# Substitutions in a minibinder against UPF0301 protein Enr17x_02760

Our target is the UPF0301 protein Enr17x_02760 from Planctomycetota, or possibly one domain of it.

Target sequence: MLKSLKGHFLVASRKLNDLNFYRSVVLIVDHNEQGATGLVVNRPSSFSVTNALSKYFDLPKLEDMVFMGGPVEPNGMFALHNAGDLEKAQEPIVPGLFMGSSPEVFEQVIWRISEGDPHLDFRIFFGCAGWAPMQMESEINRMDWLYTRARVEDIFEIDAYDIWDVLLKRAMEERRFLPQEETAHPEWN

Starting minibinder: MTFQEEIEAIKSADDLMEVLREYLEEYNAVEESGENNEGKKRRLKILIAFTAVRVIQQMEREQ

Co-folded model of the target and the binder:
Amino acid sequence: MLKSLKGHFLVASRKLNDLNFYRSVVLIVDHNEQGATGLVVNRPSSFSVTNALSKYFDLPKLEDMVFMGGPVEPNGMFALHNAGDLEKAQEPIVPGLFMGSSPEVFEQVIWRISEGDPHLDFRIFFGCAGWAPMQMESEINRMDWLYTRARVEDIFEIDAYDIWDVLLKRAMEERRFLPQEETAHPEWN
Amino acid sequence: MTFQEEIEAIKSADDLMEVLREYLEEYNAVEESGENNEGKKRRLKILIAFTAVRVIQQMEREQ
């Protein structure tokens, strides 16, 4: 078993054509012997929502604050944010990044937005990605995914439409520096 | 009760659409007021986006 990839991105390789994950970047928020859970960080909801409801509503231009996090639990809501004081006993996913799923955390985030807190960063996700035990490891071994360590600025400072390209290049460059004779990944697109 | 709990308790796409309409009316009123209240507008956009996703999900369920 690979060591835990919690706090890493999975970055879809060019060969991955599954429409759920085509050119996706997935933040791994949990990874253990029971499997893994992640959030797709580069699928904002604003364009699809506006189009789907255009015959009913004239929606304002929506900010890229609400995202489609994956096909599992599509009604479930998750928040990524940097307000560590709201997550008292929780370990961060990476330094400065927390995940909340409680309605109380969401309410507090919304309140801080209305107050104009200049230090608050957040993203809201519907649904998540999930892997059964050993499934993520198998998909990595067959070259469906590259991976790289996540940083909080990758999520909040890279445009959702650029992040796949940026992180794919980073992950490919990191592979060049690994010992090649022990890896099982001789081909990457 | 939190906003999220209120929205998630609604089991009708028509009722969710009415909530969405009310948020849009509030957003438009803030726009028309001319007051510099960017925080309130950002909050309303999040509520609109969240509720709109729920409308779409509920409509799909009702098909």

Every structure and binding outcome here is a computational prediction, and none has been measured.

## Q4F and R42K

We begin with Q4F in the binder's first helix and R42K in its third, and the modelled interface is essentially unchanged. F4 keeps glutamine's contacts with target M77 and F106 but loses P103, while K42 lies against target M65 and I113 as arginine does. The starting design remains our parent sequence, the best so far.

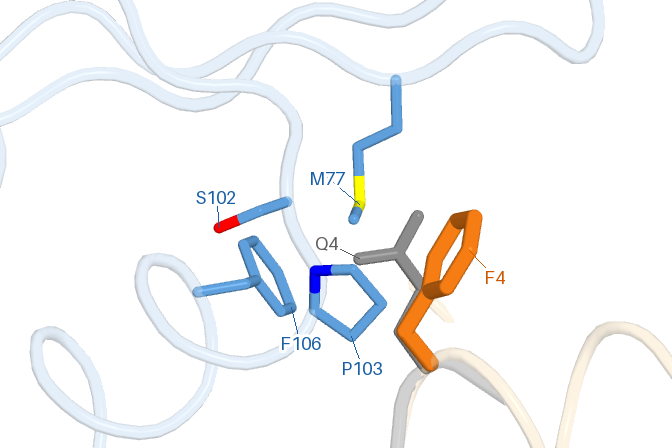
Q4F near target M77, P103 and F106, with the old side chain gray, the new one orange and the target's residues blue. Dashes in these pictures mark polar contacts in a single prediction; the text counts only contacts that most of the models share.

## L20W

With L20W, in helix 2, the mutant is predicted to bind far more weakly. Leucine touches target F57, and tryptophan also reaches L53 and L59. But look at its neighbours: binder M17 loses target Y56, and binder L24 loses target F57 and L59. The large ring probably crowds them away, so we keep leucine.

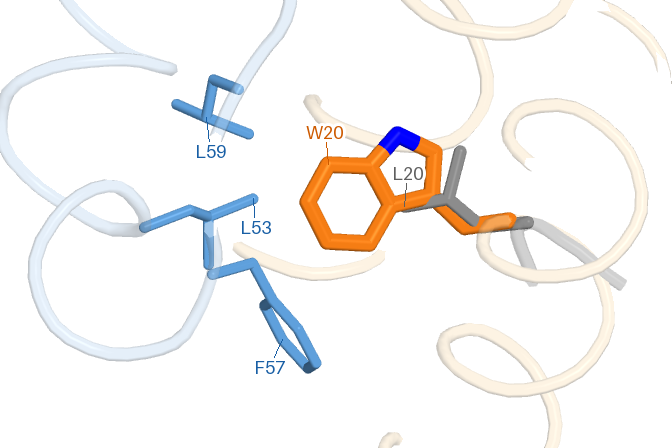
L20W beside target L53, F57 and L59.

## A49K and V53S

Put A49K and V53S into helix 3, and binding becomes far less likely, by the model. In the parent sequence, A49 meets target L62 and V66, and V53 meets target F126. The mutant cannot be placed reliably, so we can only infer that charge, polarity or altered size suits this hydrophobic patch poorly. Neither substitution is kept.

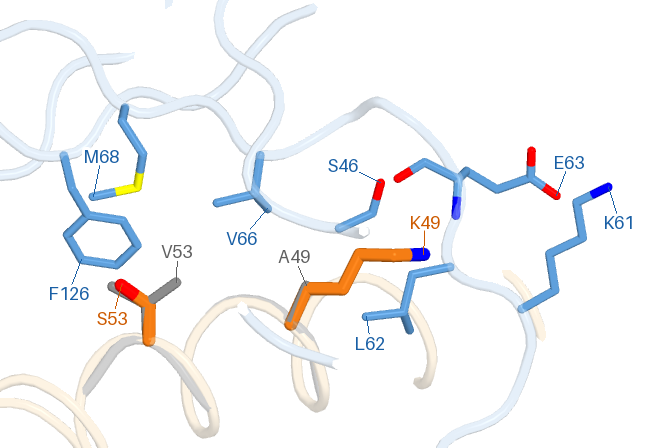
A49K and V53S laid onto the parent's pose, near target L62, V66 and F126.

## Y27T and R43S

Y27T in helix 2, with R43S in helix 3, is expected to hurt badly. The parent's Y27 rests against target P60, and its R43 against target I110 and S114. Shorter side chains might give up that packing, but with no dependable structure we cannot assign blame. We discard both.

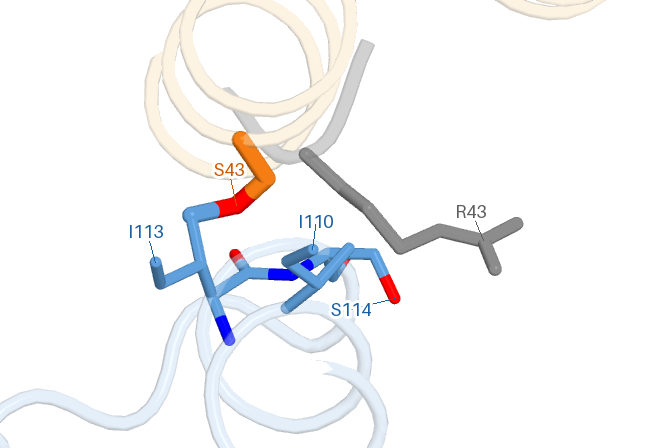
R43S with target I110, I113 and S114.

## M17K and A52G

Now take M17K in helix 2 and A52G in helix 3: the modelled interface improves. Lysine, whose stem is nonpolar, preserves methionine's contacts with target Y56 and F57. Glycine, like alanine, only grazes target V49 and L53. Elsewhere, binder R42 gains a salt bridge to target E63, but the local contacts do not tell us which substitution helps. Both enter the parent sequence.

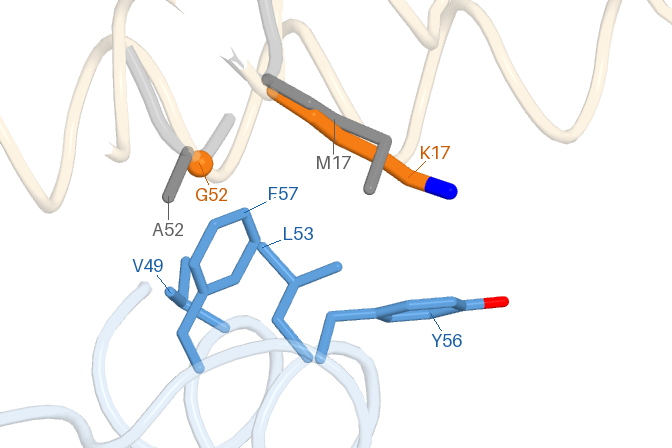
M17K and A52G near target V49, L53, Y56 and F57.

## R42K and R43A

The mutant carrying R42K and R43A, neighbours in helix 3, is predicted to bind more tightly. K42 trades that salt bridge for packing against target E63 and I113, while A43 keeps target S114 and lets go of I110. Binder L47 now reaches target I110, binder K45 meets target P60, and binder R54 hydrogen-bonds to target N75.

Perhaps trimming the bulky arginines lets the helix settle. Our earlier R42K mutant had a different partner and background, so it cannot separate the two effects. We carry both forward.

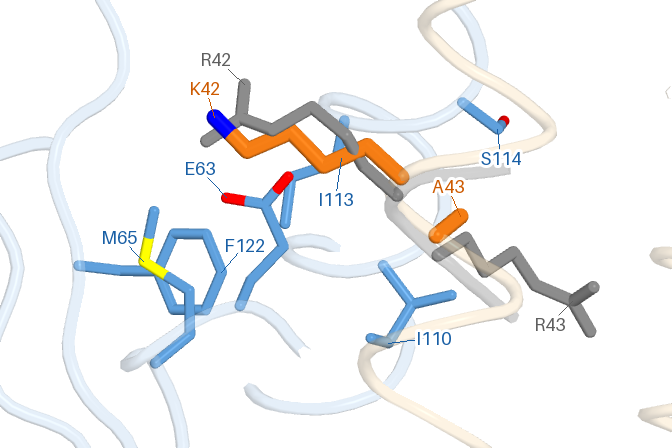
R42K and R43A with target E63, M65, I110, I113 and S114.

## K40Q

K40Q, early in helix 3, leaves predicted binding about where it is. Either side chain merely brushes target S114, which suggests that charge matters little at this edge. K40 stays.

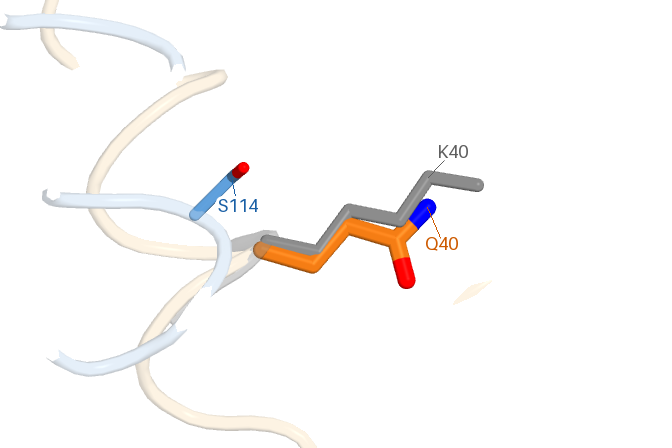
K40Q beside target S114.

## F3L and L20R

Combining F3L in helix 1 with L20R in helix 2 makes the design much less likely to bind, by the model. In the parent sequence, F3 makes a backbone hydrogen bond to target E107, and L20 touches target F57. No trustworthy arrangement emerges for the mutant. Arginine may be too long and polar for a site that also disfavors tryptophan, although F3L could contribute. We drop the pair.

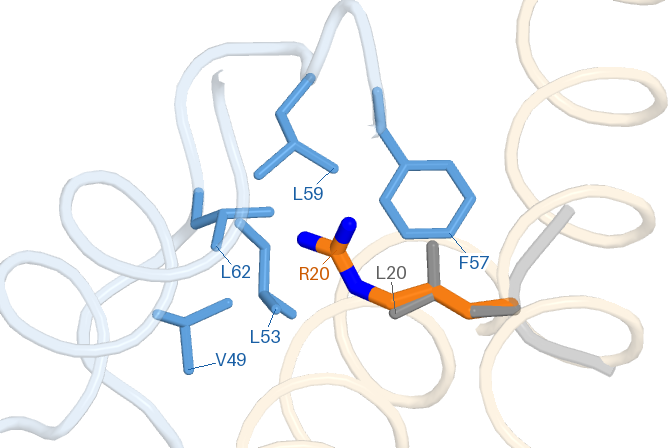
L20R laid onto the parent's pose, near target L53, F57 and L59.

## R61L

Near the end of helix 3, R61L makes no appreciable difference to the modelled interface. Arginine only skims target N75, and leucine finds no stable partner, so its hydrophobic surface seems to go unused. The parent sequence stands.

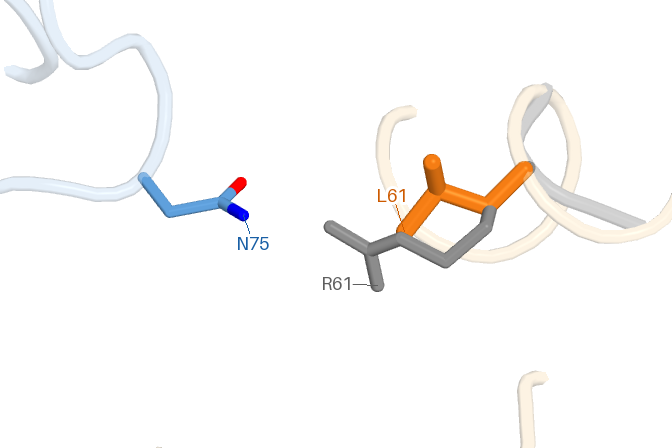
R61L near target N75.

## K17R and Q57E

K17R in helix 2 and Q57E in helix 3 are together expected neither to help nor to hurt. R17 retains target F57 but loses Y56. Binder Q57 hydrogen-bonds to the backbone of target P74, whereas E57 bonds to target N75. Gains and losses elsewhere may also balance out, and we adopt neither substitution.

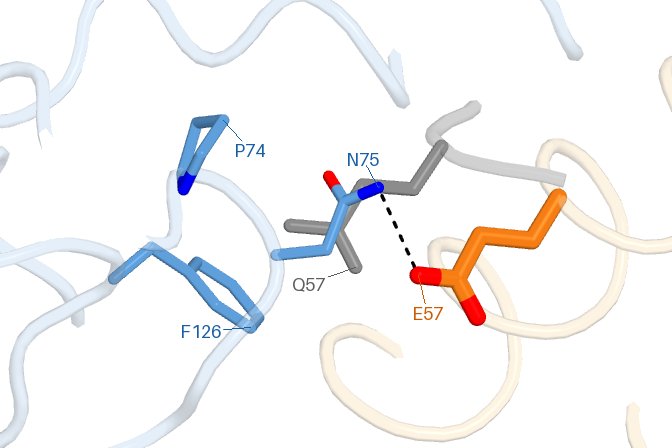
Q57E with target P74, N75 and F126.

## I46L

With I46L, in the middle of helix 3, the modelled interface improves. Isoleucine contacts target M65, I110, I113 and F122; leucine keeps M65 and F122 and exchanges the others for F106. Nearby, binder K42 gains target M65, and binder A43 gains target I113.

These side chains are equal in size, but leucine branches one carbon farther from the backbone and generally suits helices better. Its shape plausibly fits this pocket more comfortably. L46 joins the parent sequence.

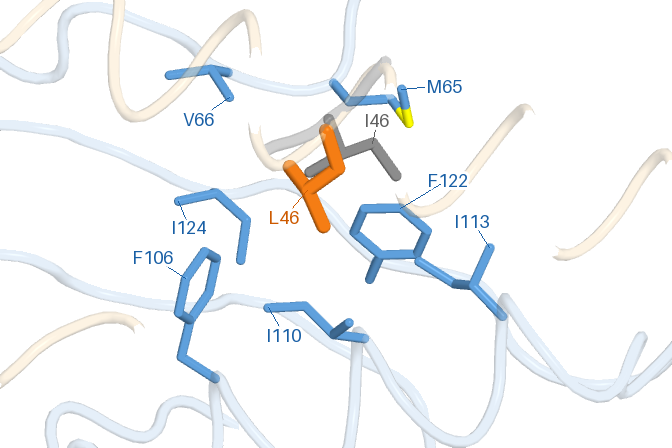
I46L among target M65, F106, I110, I113 and F122.

## F50V and V55I

Predicted binding holds steady when we make F50V and V55I in helix 3. V50 still touches target M77 and F126 but lacks the ring's reach to F106 and I124. Binder position 55 meets target L53 either way. The lost contacts do not explain a neutral result, and compensation by I55 is only a possibility. We retain F50 and V55.

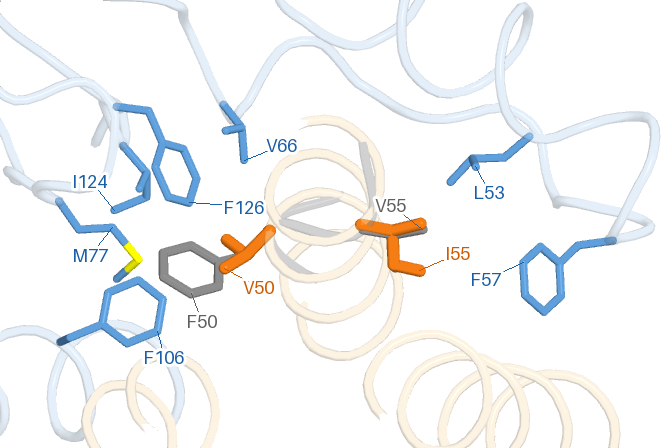
F50V and V55I with target L53, M77, F106, I124 and F126.

## L46E

Back at position 46, L46E makes binding far less likely, by the model. Leucine sits among target M65, F106 and F122, and the glutamate mutant has no convincing placement. The likely reason is the cost of stripping water from a carboxylate to bury it among nonpolar side chains. Leucine stays.

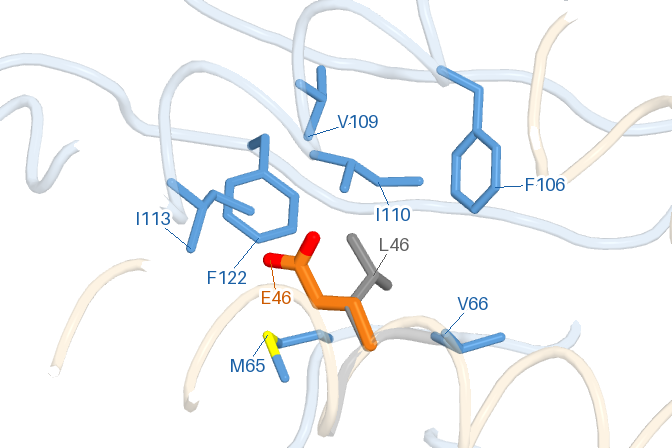
L46E laid onto the parent's pose, among target M65, F106 and F122.

## E5L and N37I

With E5L in helix 1 and N37I in the loop before helix 3, the modelled interface deteriorates. L5 keeps target P103 and removes a negative charge near target E104, while I37 loses asparagine's faint contact with target S114. Relieving repulsion sounds useful, yet binder F3 loses its hydrogen bond to target E107, and binder Q4 and K17 lose packing. Those losses may outweigh any relief, and neither substitution is kept.

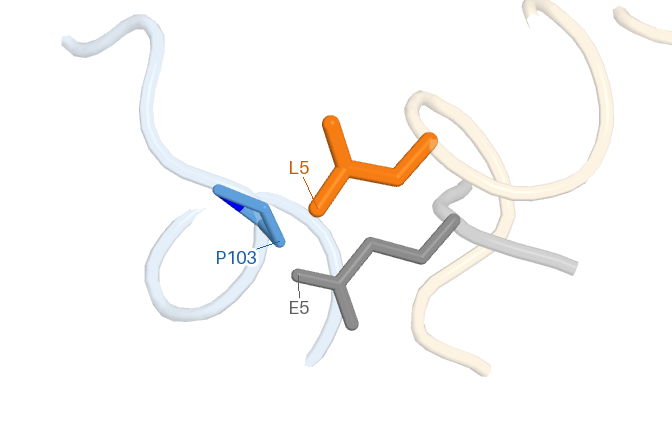
E5L beside target P103.

## E5L and K45A

Pair E5L with K45A in helix 3, and the mutant is predicted to bind more weakly. K45 offers a salt bridge to target E63, a hydrogen bond to the backbone of target K61 and contact with target P60. Alanine supplies none of these, and L5 now scarcely reaches target P103. Losing the lysine is a plausible cost, but E5L appears in both of these mutants and may share responsibility. We set both aside.

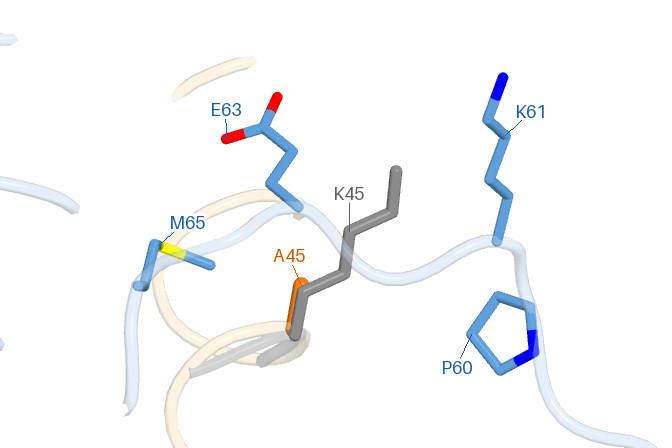
K45A with target P60, K61, E63 and M65.

## L47I and G52P

L47I and G52P, both in helix 3, are expected to hurt greatly as a pair. I47 keeps target I110 but loses F106. P52 presses against target L53, which glycine hardly reaches, while binder T2 and Q4 lose contacts farther away. Proline lacks the backbone hydrogen that a helix needs, so distortion is a reasonable suspicion, though not isolated here. The parent sequence is unchanged.

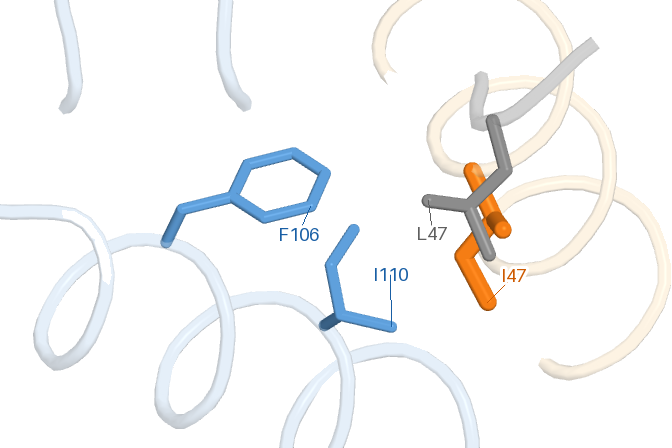
L47I near target F106 and I110.

## M17K, R42K, R43A, I46L and A52G together

Our best design carries these five substitutions. It is predicted to bind far more tightly than the starting minibinder, with a confidently modelled interface.

Final sequence: MTFQEEIEAIKSADDLKEVLREYLEEYNAVEESGENNEGKKKALKLLIAFTGVRVIQQMEREQ

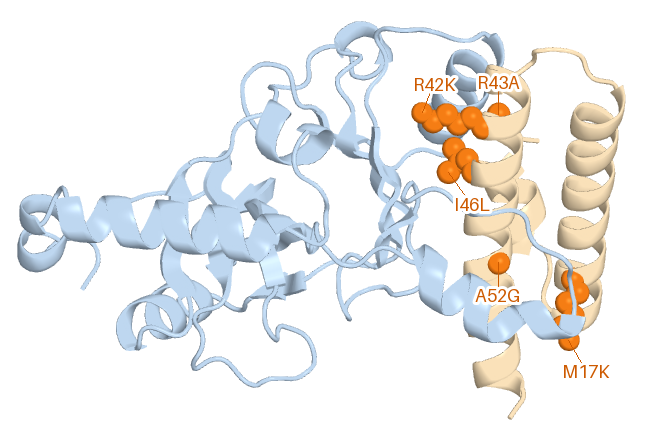
The whole final complex, with the target pale blue, the binder pale orange and side chains that differ from the start as orange spheres.

So what does this target want? The predictions favor a largely hydrophobic face on binder helix 3. Leucine is the best residue tried at 46, against target M65, F106 and F122. Binder L47, A49, F50, V53 and I56 extend that face, although valine at 50 is tolerated alongside I55. On helix 2, L20, L24 and Y27 cover target F57, L59 and P60, while binder residues 2 to 5 lie around target P103 and E107.

At the margins, the favored design keeps binder K45 paired with target E63, and a hydrogen-bonding side chain at 57 near target P74 and N75. The binder's K17 with G52, and K42 with A43, are favored as pairs, while positions 40 and 61 appear permissive.

The predictions argue most directly against glutamate at 46 and tryptophan at 20. More tentatively, because the substitutions come in pairs, they discourage charge at 20 or 49, serine at 53, proline at 52, leucine at 5, and shortening Y27 or K45.